Scientist: The target is an acyl carrier protein from Actinomyces: MYSQEQVRDELKTFLARRIPEDILDDDLNIFESGYINSMFAMEIVMHIEEILGFRIPADKLDMKSFRTLGSLTQLVCSLHSEADNLEGEEQ

The starting design is a 91-residue minibinder: MSEERRELKEELEEAAEEIVSEMVDGFAEDFESEEARERVKEALKEELRERIEEAFADEELTLEELEDIFFASAVEVFRMLLQIVKYLRSQ

Backbone model:
């Protein structure tokens, strides 16, 4: 299970492929930054699904969750926690 | 339909054209020809346009809900593109 900091660092590393690290903090609006095109936006979604191991539910694909590094981190951690709870119940 | 709602629909229709073009052009080298690429581009644009029409037919959806549905629809169209690319790479 990944910590919140580990998730954040992974997402920051991925976002830094397009956004300069010196301006990439928890609050930068990713899509208004001018660095992201629609192709990279889709790559962000796919990368998160690789981290999770499952598709993001459609009702969790909302603009607020994808707006910043901070909100993306919270989305991933929330979905990770839900998945871990299901695995714990099986055991 | 309110003026704000009409303005949003026009914005999303324009975004759909741009987003699909960017996504498909990102895989330009995977297509056998420009004609094949443009055919897929037009098919995916129509798919996203249909989802926009369907979403806007529901008068109870808020502007925020419509934007979220658009984002989720764009993700689904991108998944369709990835399946097409996967098939092309398997040839």
């Amino acid at each position: 299970m990944y910590s919140q900091e580990q998730v954040r660092d992974e997402l920051k590393t991925f976002l830094a492929r397009r956004i300069p690290e010196d301006i990439l903090d928890d609050d930068l609006n990713i899509f208004e930054s001018g660095y992201i095109n629609s192709m990279f936006a889709m790559e962000i979604v796919m990368h998160i699904e690789e981290i999770l191991g499952f598709r993001i539910p459609a009702d969790k694909l909302d603009m607020k969750s994808f707006r910043t590094l901070g909100s993306l981190t919270q989305l991933v951690c929330s979905l990770h926690s839900e998945a871990d709870n299901l695995e714990g119940e099986e055991q | 339909m309110s003026e704000e709602r009409r303005e949003l629909k026009e914005e999303l229709e324009e975004a759909a054209e741009e987003i699909v073009s960017e996504m498909v052009d990102g895989f330009a080298e995977d297509f056998e020809s420009e004609e094949a690429r443009e055919r897929v581009k037009e098919a995916l644009k129509e798919e996203l346009r249909e989802r926009i029409e369907e979403a806007f037919a529901d008068e109870e959806l808020t502007l925020e809900e419509l934007e979220d549905i658009f984002f989720a629809s764009a993700v689904e169209v991108f998944r369709m593109l990835l399946q097409i690319v996967k098939y092309l790479r398997s040839q």

Where do they meet?

Colleague: Binder helix 3 lies across target M42, V45, M46 and L61 through F66, with salt bridges to target E49 and K64. Binder helix 1 covers target S38, M39 and M42. Every structure and binding outcome here comes from computation, not experiment.

Scientist: What does the mutation E22D do in binder helix 1?

Colleague: Predicted binding is about the same. The shorter aspartate keeps a hydrogen bond to target S38 but loses the one to its backbone, which therefore seems dispensable. The parent sequence keeps E22.

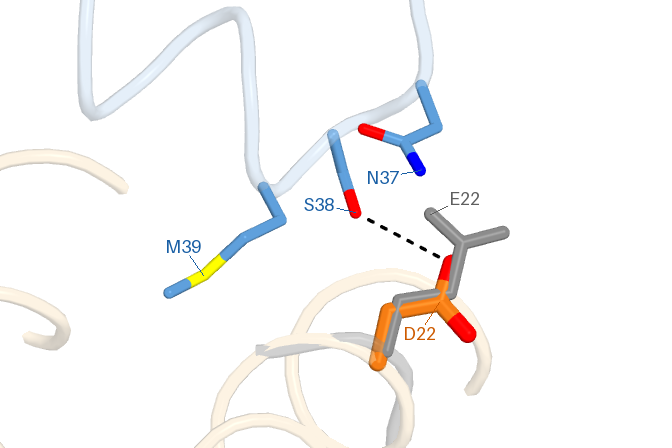
E22D beside target N37, S38 and M39, with the old side chain gray, the new one orange and target residues blue. Here and below, any dashes link polar atoms that lie close in one sampled model; the discussion ignores those that don't recur across predictions.

Scientist: And A72L, in helix 3?

Colleague: It comes out behind in the prediction. Leucine keeps alanine's contact with target L61 and adds A58, but binder V75 loses L61, and binder E64 loses its salt bridge to target K64. The extra bulk may disturb how the helix sits.

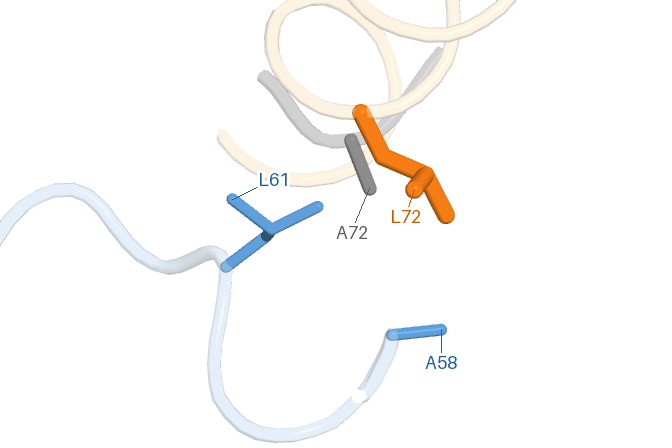
A72L with target A58 and L61.

Scientist: What about F78H/L82M, further along that helix?

Colleague: That is a poorer predicted binder. Histidine keeps target M42 and M46 but loses M39, while methionine touches M46 as leucine did. Binder R79 gains a hydrogen bond to the backbone of target I56. A polar ring may suit these methionines less, though neither mutation is isolated.

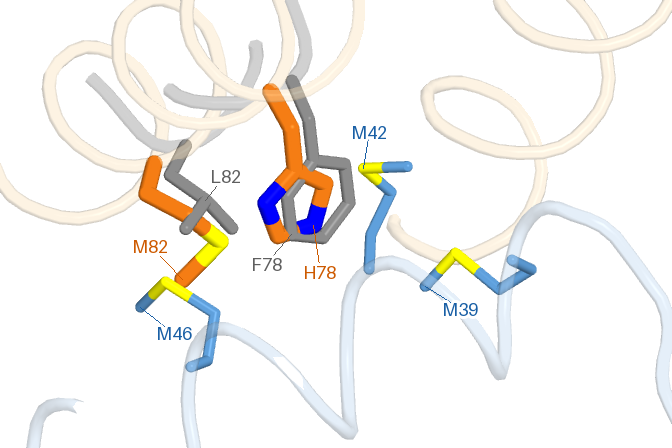
F78H/L82M with target M39, M42 and M46.

Scientist: How does E22I/F71K fare?

Colleague: It falls behind in the prediction, with a different pose. Position 22 trades hydrogen bonds to target S38 for packing against M39. F71 nestles among target L61, D62, M63 and F66, whereas lysine finds no lasting partner, perhaps because burying its charge is costly.

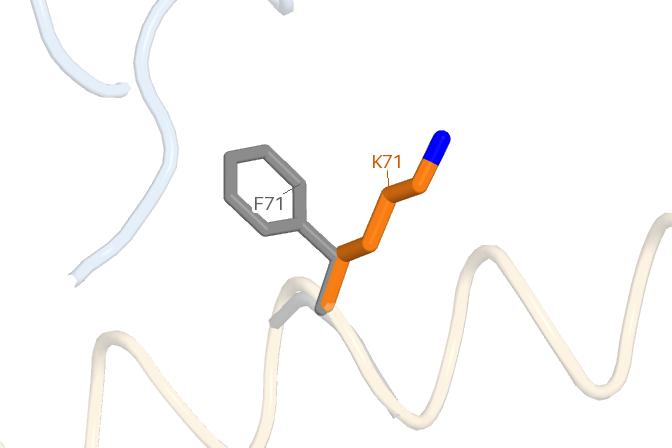
F71K, with the old binder laid onto the new pose and no target residue near enough to draw.

Scientist: And I19Y/F78M?

Colleague: It is a far poorer predicted binder. In the parent sequence, I19 touches target S38 and F78 spans the methionine patch. The variant cannot be placed reliably, so contacts cannot tell us which mutation is responsible.

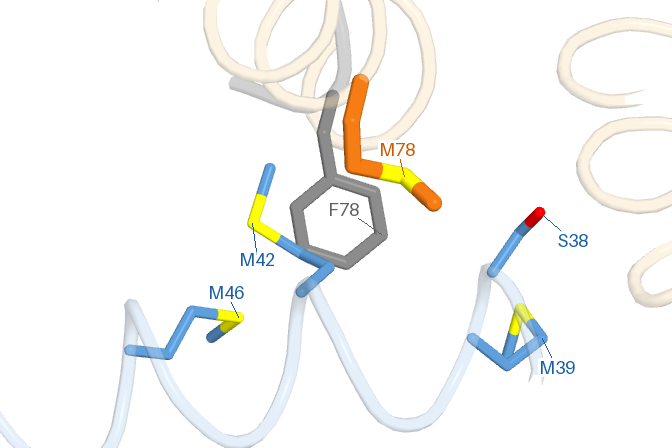
F78M with target S38, M39, M42 and M46.

Scientist: What happens with D68M, in helix 3?

Colleague: The prediction puts it behind. Aspartate rests against target D62 and hydrogen-bonds to the backbone of M63. Methionine touches target D59 and D62 but loses that bond, and the added packing apparently does not compensate.

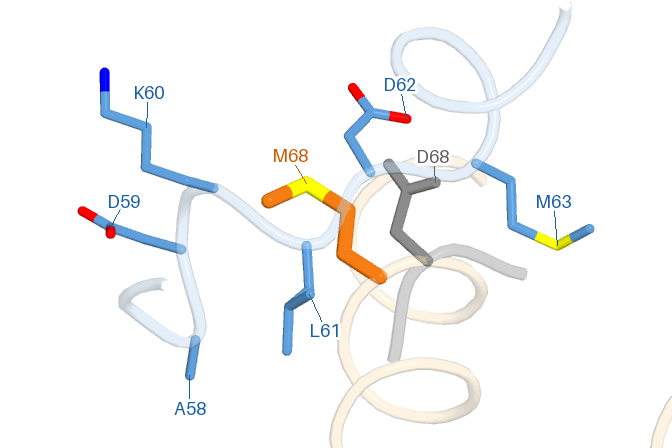
D68M with target residues A58 through M63.

Scientist: What about M23L, in helix 1?

Colleague: It comes out ahead in the prediction. Methionine contacts only target M42, while leucine also reaches S38 and M39, and binder E22 now rests against S38 too. The branched side chain probably fills this spot more snugly. M23L joins the parent sequence for the next trial.

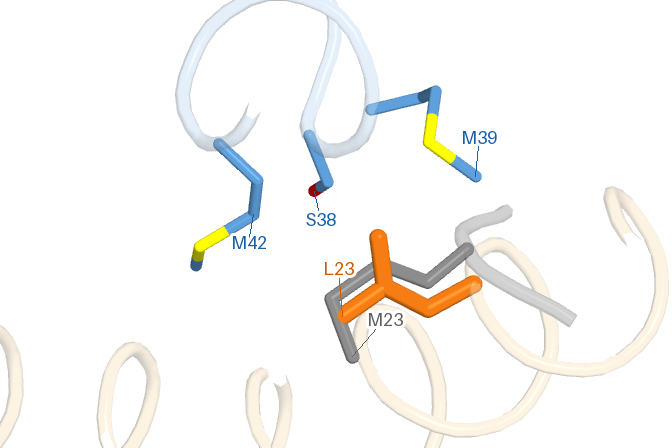
M23L with target S38, M39 and M42.

Scientist: And R79K, in helix 3?

Colleague: Lysine makes a poorer predicted binder. Both side chains form a salt bridge with target E49 and lie against the like-charged target R55, so the contacts do not explain the difference.

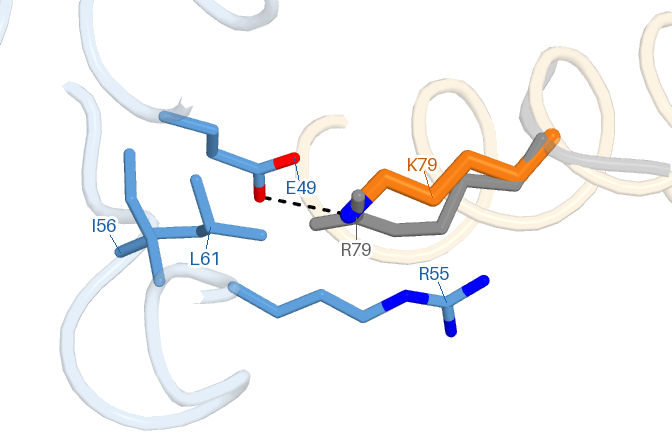
R79K with target E49, R55, I56 and L61.

Scientist: How about D68W/F71G?

Colleague: It lands far behind in the prediction, with no trustworthy pose. The pair removes both the aspartate that bonds to target M63 and the ring lying between target L61 and F66. This trial cannot separate their effects.

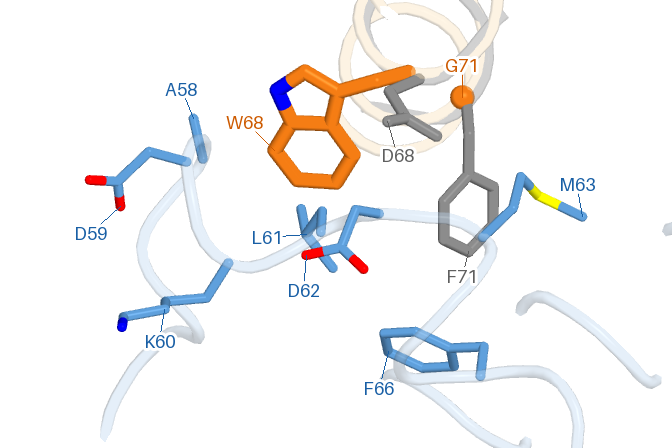
D68W/F71G laid onto the earlier design's pose, with target A58 through M63 and F66.

Scientist: What does D68P do?

Colleague: It gives a much poorer predicted binder. Proline still touches target D62 but cannot make aspartate's hydrogen bond to M63. Lacking a backbone amide hydrogen, it may also distort helix 3.

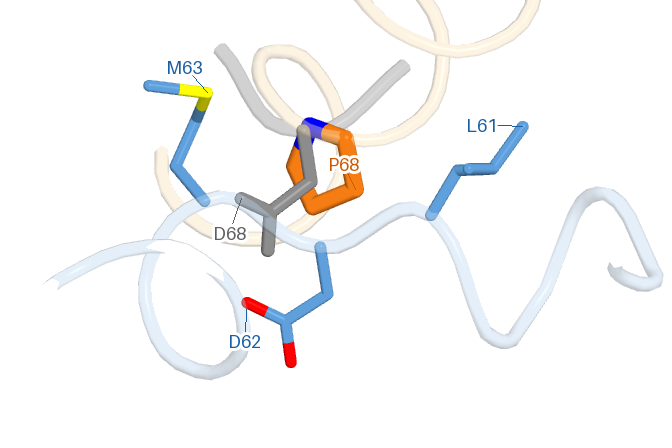
D68P with target L61, D62 and M63.

Scientist: And F71G alone?

Colleague: That comes out far behind in the prediction. Glycine keeps none of the ring's contacts with target L61, D62, M63 and F66, and the pose shifts. This suggests that the phenylalanine anchors the helix.

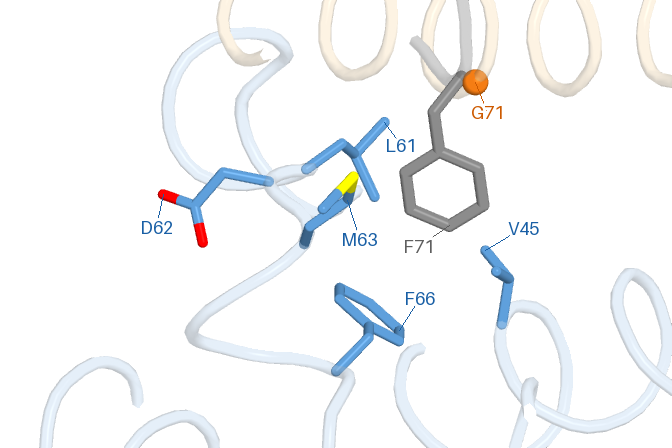
F71G with target V45, L61, D62, M63 and F66.

Scientist: What about F71I/V75I, one helical turn apart?

Colleague: Together they make a far poorer predicted binder. I75 keeps valine's contacts with target M42, V45 and L61, but I71 retains only M63. Isoleucine probably lacks the ring's reach, although crowding at 75 could contribute.

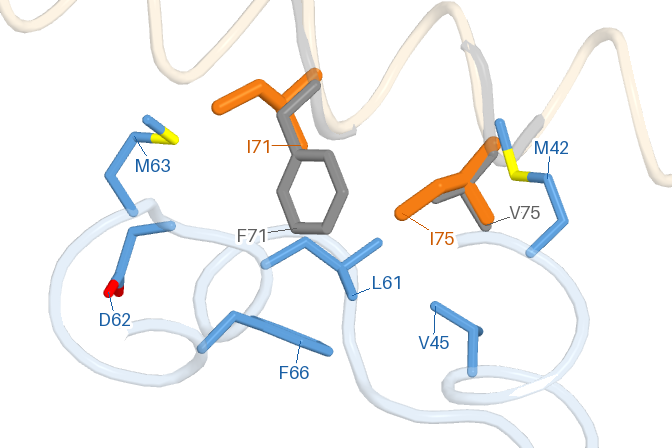
F71I/V75I with target M42, V45, L61, D62, M63 and F66.

Scientist: How does D68E fare?

Colleague: The prediction places it far behind. Glutamate still touches target D62, but loses the backbone hydrogen bond to M63 and brings its negative charge close to that of D62. Side-chain length seems to matter here, since the charge is unchanged.

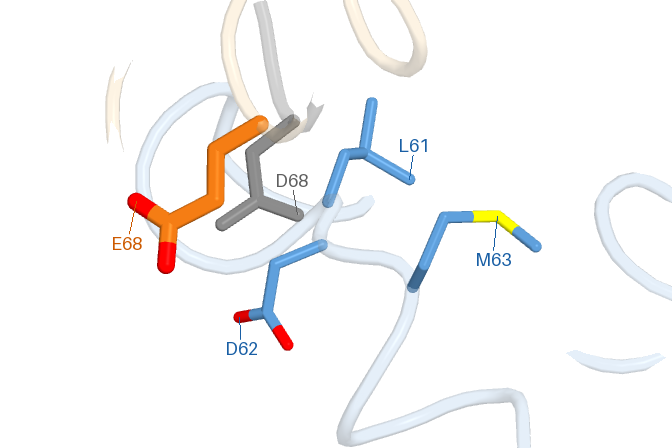
D68E with target L61, D62 and M63.

Scientist: And F71A/E76V, both in helix 3?

Colleague: It is a much poorer predicted binder, and it sits differently. Neither new side chain holds a target contact. E76 only grazes target R55 in the parent sequence, so losing the ring is the likelier cause, consistent with F71G.

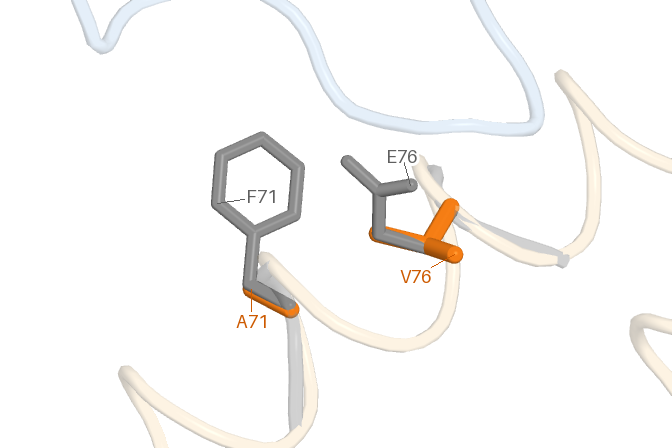
F71A/E76V, with the old binder laid onto the new pose and no target residue near enough to draw.

Scientist: What happens with F71M/V75R?

Colleague: It falls far behind in the prediction, and no dependable pose emerges. Besides removing the ring, it puts a long, charged side chain where valine meets hydrophobic target M42, V45 and L61. Either change could be responsible.

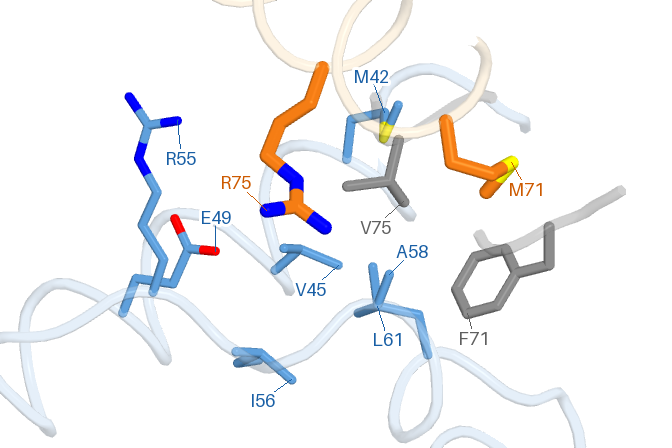
F71M/V75R with target residues including M42, V45, E49 and L61.

Scientist: And F71Y?

Colleague: Tyrosine makes a far poorer predicted binder. Its ring keeps target L61, D62 and F66 but loses M63, and binder F78 loses target M39. The site may be unable to accommodate the added hydroxyl without upsetting the packing.

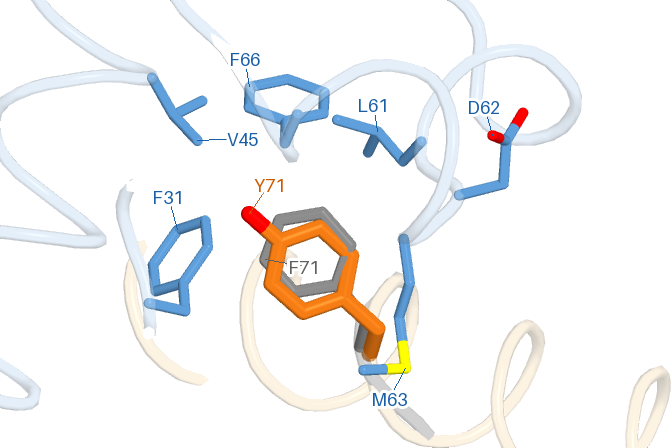
F71Y with target F31, V45, L61, D62, M63 and F66.

Scientist: What about I19L/D68G?

Colleague: That pair comes out far behind in the prediction. Leucine touches target S38 as isoleucine did, while glycine gives up target D62 and the M63 hydrogen bond, merely brushing L61. Binder F71 gains target V45, and binder E76 forms a salt bridge with target R55, without making up the loss. The other position 68 variants point to glycine as the likelier cause.

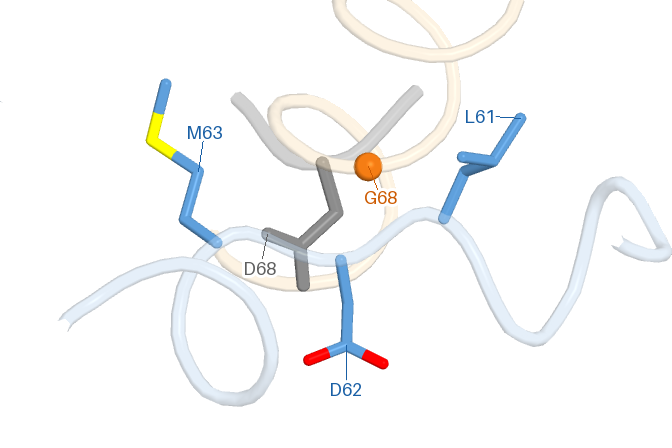
D68G with target L61, D62 and M63.

Scientist: How does E67V/A74V, in helix 3, fare?

Colleague: It is a better predicted binder and becomes the parent sequence. A74 only grazes target M42, whereas valine packs against it. Position 67 goes from no lasting contact to brushing target M63. Filling space beside M42 is a plausible reason, but neither mutation is tested alone.

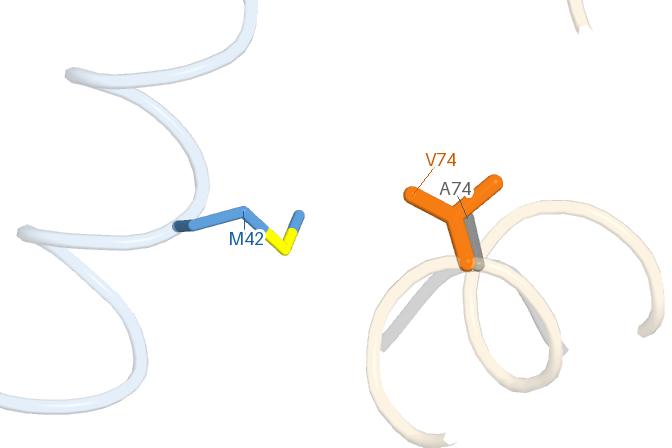
A74V with target M42.

Scientist: Which design is best overall?

Colleague: The one carrying M23L/E67V/A74V, a far better predicted binder than the start, with a confidently modelled interface: MSEERRELKEELEEAAEEIVSELVDGFAEDFESEEARERVKEALKEELRERIEEAFADEELTLEELVDIFFASVVEVFRMLLQIVKYLRSQ

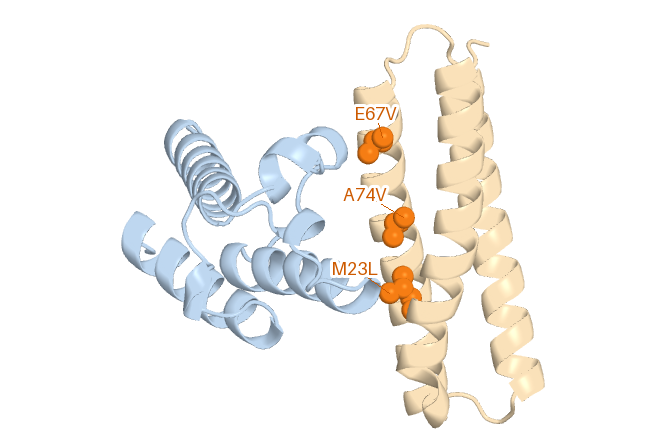
The final complex, with the target pale blue, the binder pale orange and the M23L/E67V/A74V side chains as orange spheres.

Scientist: So what does this target want from a binder?

Colleague: The predictions favor two closely fitted residues on binder helix 3. One is phenylalanine at 71, against target L61, D62, M63 and F66, where even tyrosine falls far behind. The other is aspartate at 68, hydrogen-bonded to the backbone of target M63, where even glutamate does.

Around target M39, M42, V45 and M46, they favor hydrophobic side chains: binder L23, V75 and F78, plus V74, which arrives together with V67. At the edges, arginine is preferred to lysine at binder position 79, opposite target E49, while either acidic residue serves at 22, beside target S38.

The predictions argue against replacing binder D68 or F71 and against leucine's bulk at 72. They also caution against changing V75 or F78, though that evidence comes only from paired mutations.